The target was DNA-deoxyinosine glycosylase.

Target sequence: MEKENRRLAHPFEPVYNSESRILILGSFPSVRSREEGFFYGHPRNRFWKVTASLCRCGVPETVEQKKEMLLGNVIALWDSAAACVVEGSSDSSIREIVPNDIGRILKVASIERIFANGKTAGAIYEKFIMEKTGLPITVLPSTSPANAAYSLERLIREWQVIFERSGK

Starting minibinder sequence: QKPYSYVEVLTHLNDLEEGTKGPARELVKELIKIYEKTGSAKLIYKIAEANKKILKEVFDLDKEFFEELQ

Computed backbone of the complex, before any changes:
Amino acid sequence: MEKENRRLAHPFEPVYNSESRILILGSFPSVRSREEGFFYGHPRNRFWKVTASLCRCGVPETVEQKKEMLLGNVIALWDSAAACVVEGSSDSSIREIVPNDIGRILKVASIERIFANGKTAGAIYEKFIMEKTGLPITVLPSTSPANAAYSLERLIREWQVIFERSGK
Amino acid sequence: QKPYSYVEVLTHLNDLEEGTKGPARELVKELIKIYEKTGSAKLIYKIAEANKKILKEVFDLDKEFFEELQ
């Protein structure tokens, strides 16, 4: 089977509703997440542990529980990339990132702040999306197990900013 | 078996760089530059393996990822 020049599309929908105020973006779903059909499916990714801690609830296990936790805490979830090439494509891989249309969420919800889970998500948003939306993005330390210098406790402390308000 | 995406490899390298310090981090930064330029995970693996003394802890912590890039 030839893998060169093949594109992968983001295979599932964002989580959001009209009450969402915070948008969190990853870069593109991993192999494991694409197989499971939902965000952050790798068992060692700390996203669900971090967000559950911030929302003061148990770690959700089912897709429905995950959606309920996010929406009940005004969190929208998506990724910056809608499509990209399969790894190993020789001619087009670097230039072929197709961004998601964040406007889909913005026209439904009054998003106040946008956060990137890791700097790749942030870089894609800044390059391809930010001009269209007019909203800045704040990069948070990646919840990926590859980010070995960040313990779960440190991630939770750094991610608390998603719920912080400016002074009244 | 599903293929890796370009973005997934790039994301993984950026996450490694964030989680790494010292000379190993500087080498990961160079790997990211080379990957962004070439799009070749095989080249990244070859360079990483040739420098495994510097990348020892990174290689051990993320062994399965690097093995899948061969």

All structures and effects on binding described here came from computational prediction, not from laboratory measurement.

## Mutant 1: F66Y

The F66Y mutant was expected to be a stronger binder than the starting design. The substitution added a hydroxyl to an aromatic ring in the binder's fourth helix, but neither residue made lasting contact with the target. Elsewhere, binder His12 lost contact with target Ala146. The contacts did not explain the gain. This mutant became the reference for subsequent comparisons.

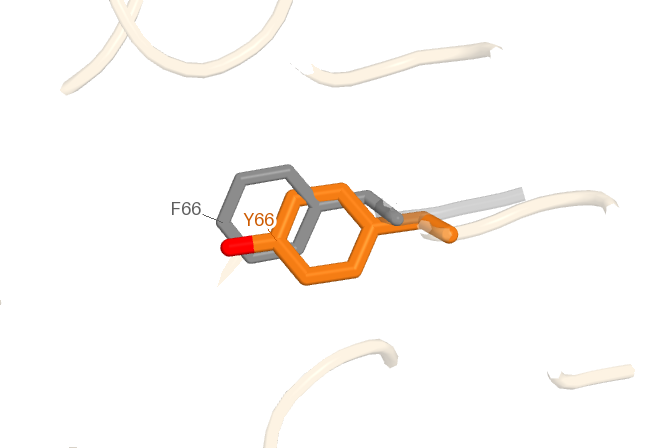
The F66Y site, with the old side chain in gray and the new in orange; target residues, blue in the close-ups, are too distant to appear here. In every panel, a dashed line is a polar contact in that particular model; the description keeps to bonds found in a majority of the models.

## Mutant 2: K2S

With K2S, a weaker binder was expected. Lys2, in the binder's N-terminal loop, had rested against target Val31 and Glu35. The shorter serine touched target Glu87 instead, and binder Pro3 lost contact with target Val86. Lysine's reach, and perhaps its positive charge near Glu35, probably helped seat this loop. Lys2 was retained.

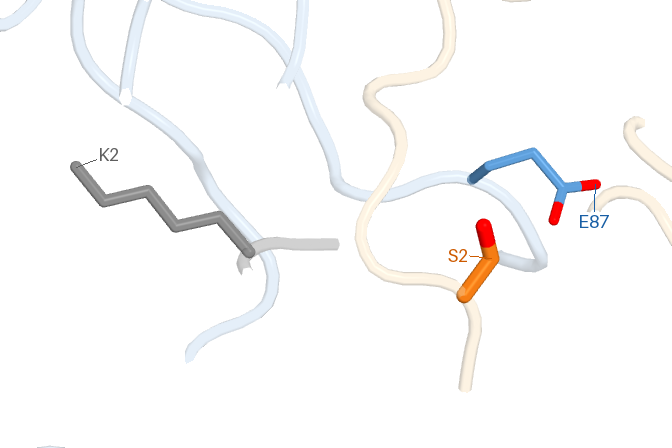
K2S beside target Glu87, with the old binder superimposed on the new pose.

## Mutant 3: S5P/L16K

S5P/L16K was expected to be a much weaker binder and was discarded. Binder Ser5, just before the first helix, had touched target Phe28, while Leu16, within that helix, lay against target Ala146. The mutant could not be placed reliably on the target. Proline may have distorted the approach to the helix, or lysine may have suited a small nonpolar partner poorly; the two effects were not separated.

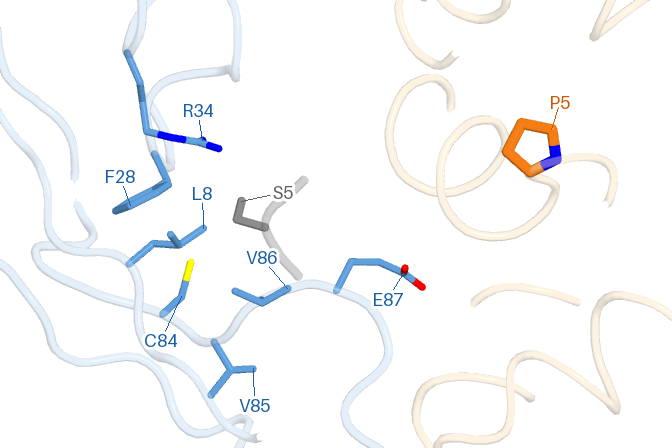
S5P superimposed on the earlier design's pose, near target Phe28, Cys84, Val85 and Val86.

## Mutant 4: F59Y

F59Y was expected to bind about as strongly as the reference. This position in the binder's fourth helix had no persistent target contact with either ring, consistent with the added hydroxyl making little difference. The reference was unchanged.

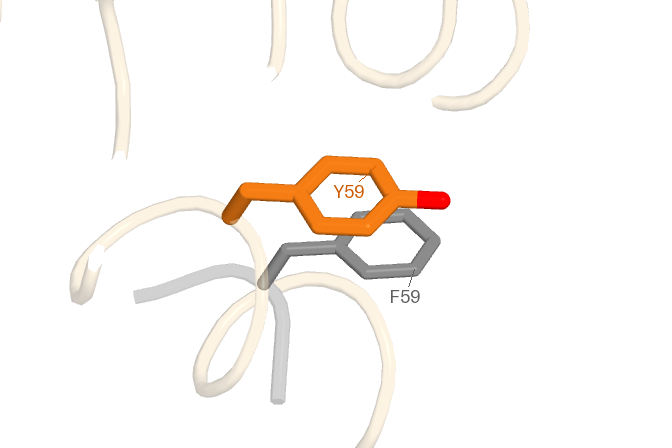
The F59Y site, with no target residue near enough to be drawn.

## Mutant 5: T11N/G19Q

A much weaker binder was expected from T11N/G19Q. In the binder's first helix, Thr11 had hydrogen-bonded to target Ser27 and touched Thr120, while the Gly19 backbone bonded to target Asn147. No dependable binding arrangement emerged for the mutant. Asparagine may have misplaced the polar group that threonine supplied, or glutamine may have crowded the Asn147 loop. Neither substitution was kept.

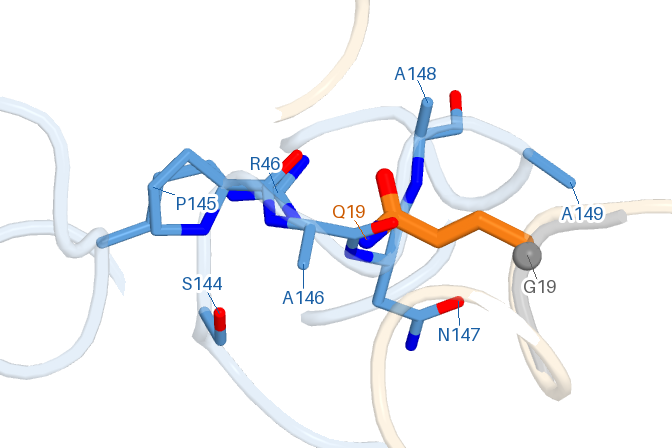
G19Q overlaid on the earlier design's pose, beside target residues Ser144 to Ala149.

## Mutant 6: D15H/L61W

The D15H/L61W mutant was expected to be a far weaker binder and was rejected. Asp15, in the binder's first helix, had hydrogen-bonded to target Ser142 and touched Ser144. Histidine bonded to both serines and reached target Ala146, but binder Glu18 lost its packing against target Pro141, Asn147 and Tyr150. In the fourth helix, Leu61 had grazed target Ala148, whereas tryptophan made no lasting contact. Either bulky ring may have unsettled this region, outweighing the new hydrogen bond.

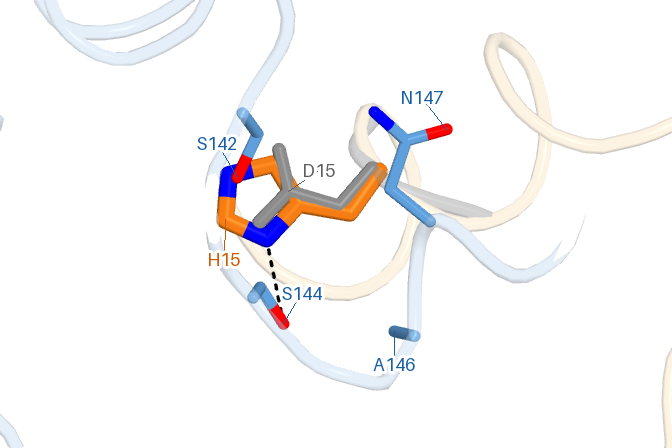
D15H with target Ser142, Ser144, Ala146 and Asn147.

## Mutant 7: A50E

For A50E, the expected binding strength was essentially unchanged. Neither alanine nor glutamate at this site in the binder's third helix engaged the target consistently, so the new charge apparently had no partner to attract or repel. It was not carried forward.

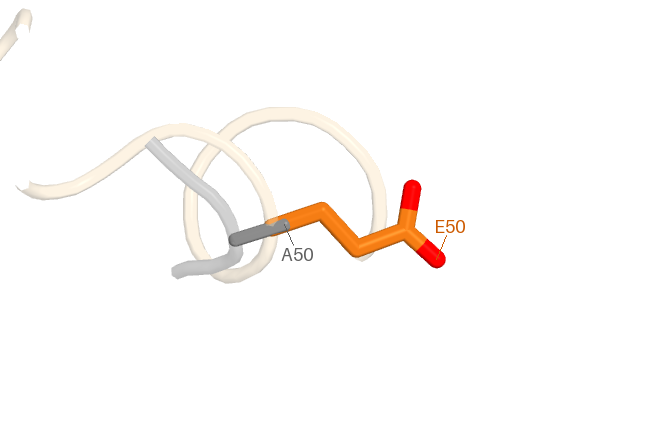
The A50E site, with no target residue within drawing range.

## Mutant 8: G19A/Y35L

G19A/Y35L was expected to yield a much weaker binder. Binder Gly19 had made its backbone hydrogen bond to target Asn147, and Tyr35, in the second helix, had lightly brushed target Glu87. The mutant's position on the target was uncertain. Together with mutant 5, this suggested that position 19 might lack room even for a methyl group, although loss of the tyrosine could also have been responsible. Both original residues stayed.

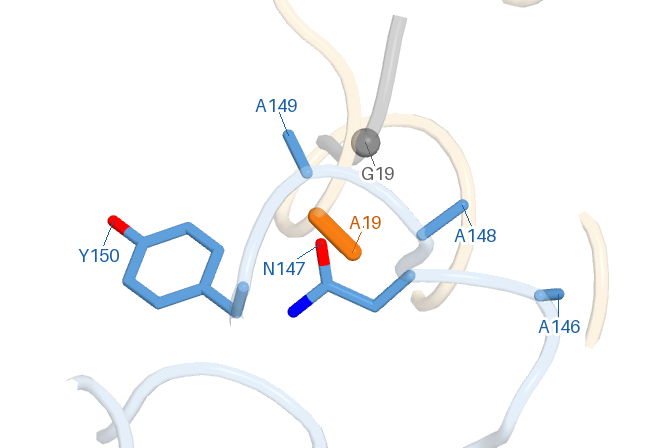
G19A placed on the earlier design's pose, next to target residues Ala146 to Tyr150.

## Mutant 9: E18M

The E18M mutant was expected to be neither a stronger nor a weaker binder. Glu18, in the binder's first helix, had lain against target Pro141, Asn147 and Tyr150 and hydrogen-bonded to the Ser142 backbone. Methionine gave up that bond and the Tyr150 contact, kept the others and reached target Lys119. Binder Asp15 also gained contact with target Ala146. Packing by a long, flexible side chain may therefore have compensated for the lost polar interaction. The reference kept Glu18.

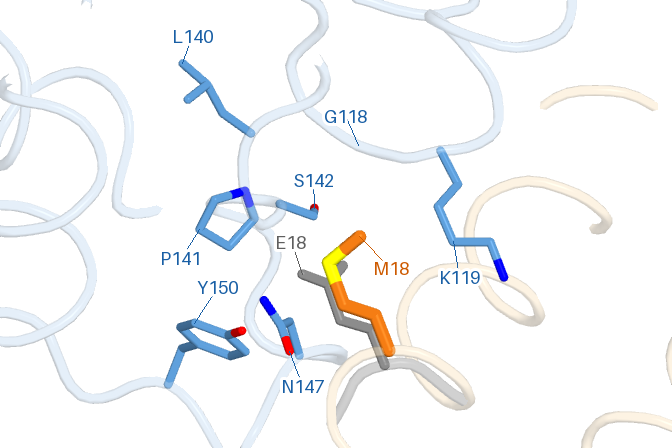
E18M among target Lys119, Pro141, Ser142, Asn147 and Tyr150.

## Mutant 10: L16Q/L69R

L16Q/L69R was expected to be a substantially weaker binder and was dropped. Binder Leu16 had met target Ala146, whereas Leu69, near the end of the fourth helix, had no regular target partner. The model found no convincing complex. As in mutant 3, a polar residue had replaced Leu16, hinting that nonpolar contact mattered there. However, arginine at position 69 could instead have disturbed the binder's own fold.

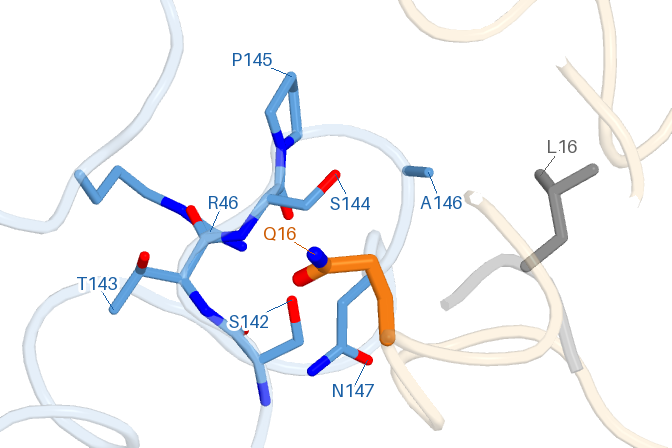
L16Q mapped onto the earlier design's pose, near target residues Ser142 to Asn147.

## Mutant 11: A41Y

With A41Y, a binder of similar strength was expected. Ala41, in the binder's third helix, had touched target Glu87 and hydrogen-bonded to it through the backbone. Tyrosine lost the packing but preserved the bond, which probably explained the tolerance, since a backbone interaction need not depend on the side chain. The substitution was not adopted.

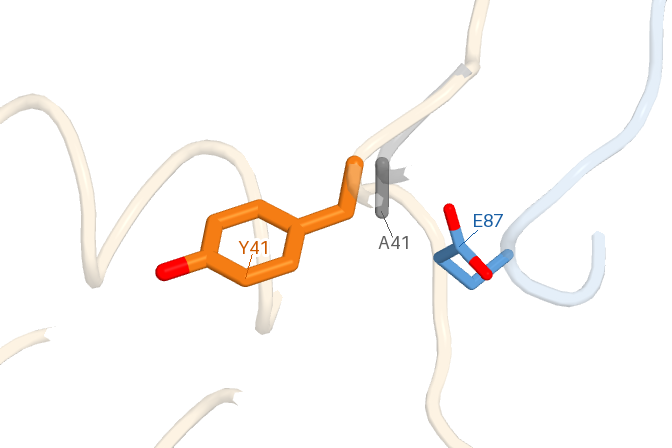
A41Y beside target Glu87.

## Mutant 12: F59Y/D62E

F59Y/D62E was expected to be a stronger binder and became the new reference. Both positions lay in the binder's fourth helix, without sustained target contact before or after. Because F59Y alone had been neutral, the gain probably required D62E, by itself or together with Tyr59. Glutamate generally suits helices better than aspartate, so an effect on the fold was plausible, but the contacts offered no explanation.

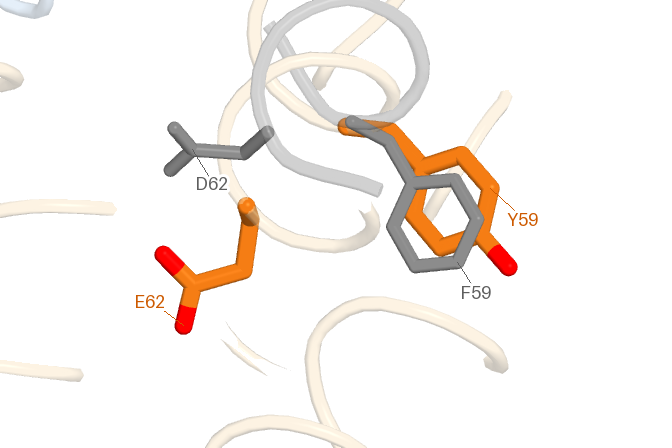
The F59Y/D62E sites, with no target residue close enough to appear.

## Mutant 13: K21S/R25K/L27F/K56P

A stronger binder was expected from K21S/R25K/L27F/K56P, and it replaced the reference. Position 21 lay in a binder loop, 25 and 27 in the second helix, and 56 in the fourth; none engaged the target steadily in either design.

Contacts changed near the binder's N-terminus instead. Lys2 gained a salt bridge to target Glu35 and contact with Val31, and Pro3 reached target Leu8. Meanwhile, binder Tyr4, Ser5 and Val7 lost contact with target Val31, Phe28 and Ser27, respectively. The substitutions may have indirectly adjusted how the binder sat, but none could be credited individually.

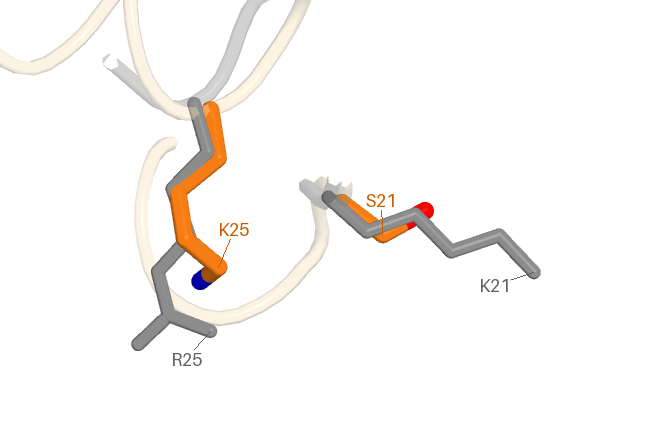
The K21S and R25K sites, with no target residue near enough to be shown.

## Mutant 14: Y6F

Y6F left the expected binding strength about the same. Tyr6, at the start of the binder's first helix, had contacted target Val85, Val86, Glu87 and Ile94 and hydrogen-bonded to the Gly88 backbone. Phenylalanine lost that bond and the packing against both valines, but still touched Glu87 and Ile94 and kept the backbone-to-backbone bond with Val85. The hydroxyl thus appeared dispensable. Tyr6 remained in the reference.

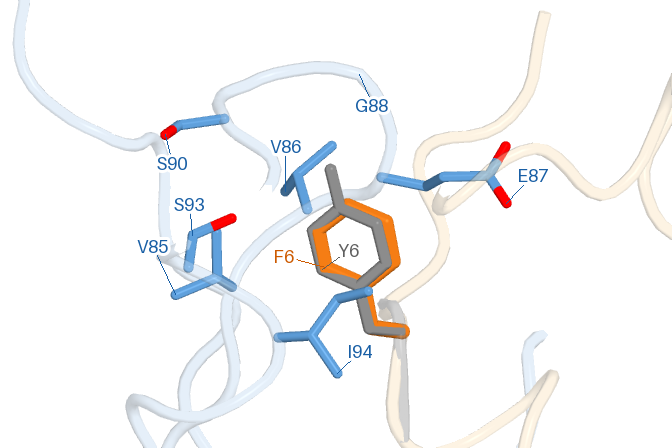
Y6F with target Val85, Val86, Glu87, Gly88 and Ile94.

## Mutant 15: E17A/E64G

The E17A/E64G mutant was expected to be a much weaker binder. Glu17, in the binder's first helix, had formed a salt bridge with target Lys119, and Glu64, in the fourth, with target Arg44. Neither replacement held any target contact. Binder Tyr4 also lost its packing and a hydrogen bond with target Glu87, and Ser5 left target Cys84, although the N-terminal contacts lost in mutant 13 returned. Removing the charge pairs was the likeliest cause, though their shares were unresolved and glycine may also have loosened its helix. Both glutamates were retained.

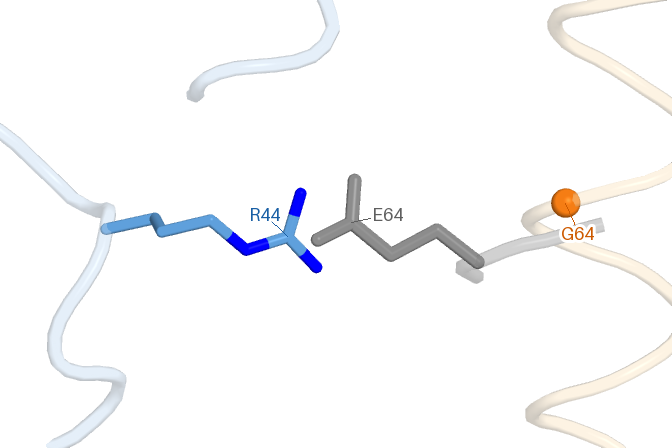
E64G beside target Arg44.

## Mutant 16: N14E

N14E was expected to make a weaker binder and was not kept. Asn14, in the binder's first helix, had rested against target Lys119 and hydrogen-bonded to Thr120. Glutamate only skimmed them, forming no salt bridge despite the nearby lysine. Binder Tyr6 also lost contacts with target Val86, Glu87 and Gly88, while Ser5 and Val7 gained contact with target Phe28, and Val7 with Ser27. The shorter, neutral amide apparently fitted this site better.

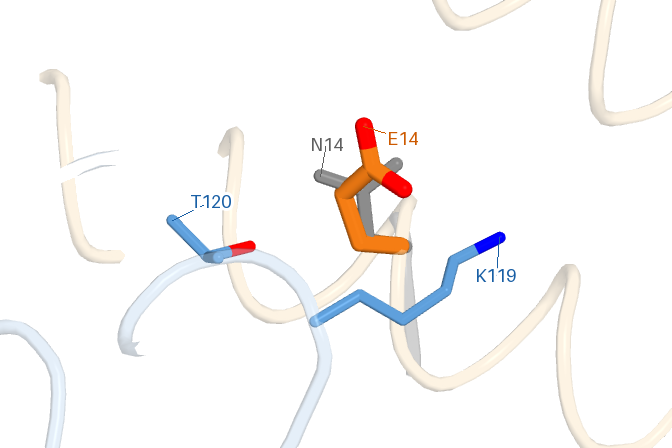
N14E with target Lys119 and Thr120.

## Mutant 17: V9A/T11L/N14S/E18L

For V9A/T11L/N14S/E18L, a far weaker binder was expected. All four positions lay in the binder's first helix. Val9 had only brushed target Glu87, but Thr11, Asn14 and Glu18 had hydrogen-bonded to target Ser27, Thr120 and Ser142, respectively. No trustworthy complex was predicted. Leucine side chains cannot make such bonds, and serine may have been too short to replace asparagine. Their combined loss was a plausible cause, although mutant 9 had tolerated losing the Glu18 bond. The reference stood.

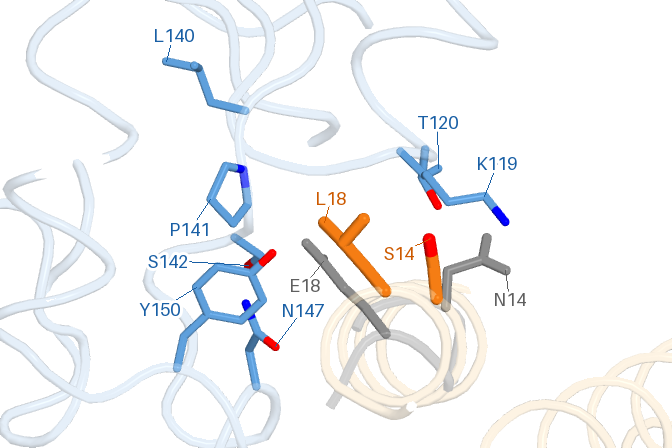
E18L and N14S with target Lys119, Thr120, Pro141, Ser142, Asn147 and Tyr150.

## Final design and interface preferences

Mutant 13 was the best design overall, carrying K21S/R25K/L27F/K56P/F59Y/D62E/F66Y. It was expected to be a much stronger binder than the starting design, and its interface was predicted with confidence.

Final sequence: QKPYSYVEVLTHLNDLEEGTSGPAKEFVKELIKIYEKTGSAKLIYKIAEANKKILPEVYDLEKEFYEELQ

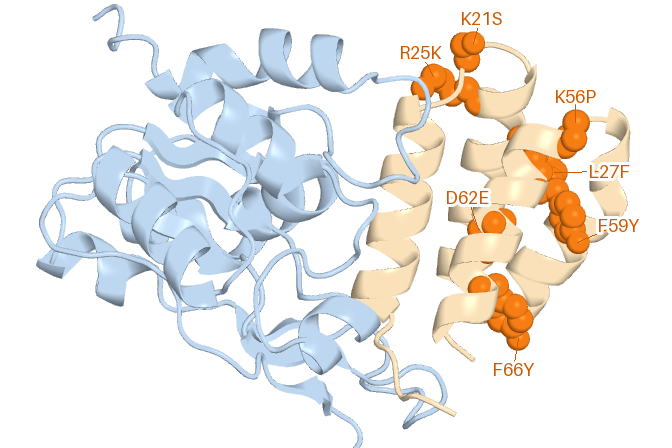
The final complex, with the target in pale blue, the binder in pale orange and side chains that differ from the start as orange spheres.

Every retained substitution lay at a position without steady target contact, so the predictions favored refining the binder's body while preserving the N-terminal loop and first helix, which carried most of the interface.

At the N-terminal end, they favored a long, positive side chain at binder position 2 near target Glu35. Either aromatic tested at position 6 served beside target Ile94, and backbone bonds joined binder Tyr4 and Tyr6 to target Glu87 and Val85. Binder Val7 against target Cys84 and Ile97, and Glu8 paired with target Arg34, were also present but never varied.

Farther along the binder, the predictions favored asparagine at 14 for target Thr120 and a long, flexible side chain at 18 against target Pro141. Evidence from combined substitutions also supported threonine at 11 for target Ser27, aspartate at 15 for target Ser142, leucine at 16, glycine at 19 beside target Asn147, and glutamates at 17 and 64 opposite target Lys119 and Arg44.

The predictions disfavored shortening Lys2 to serine or replacing Asn14 with glutamate. More tentatively, they argued against proline at 5, replacing Thr11, added bulk at 15 or 19, polar residues at 16, and removing the glutamates at 17 and 64.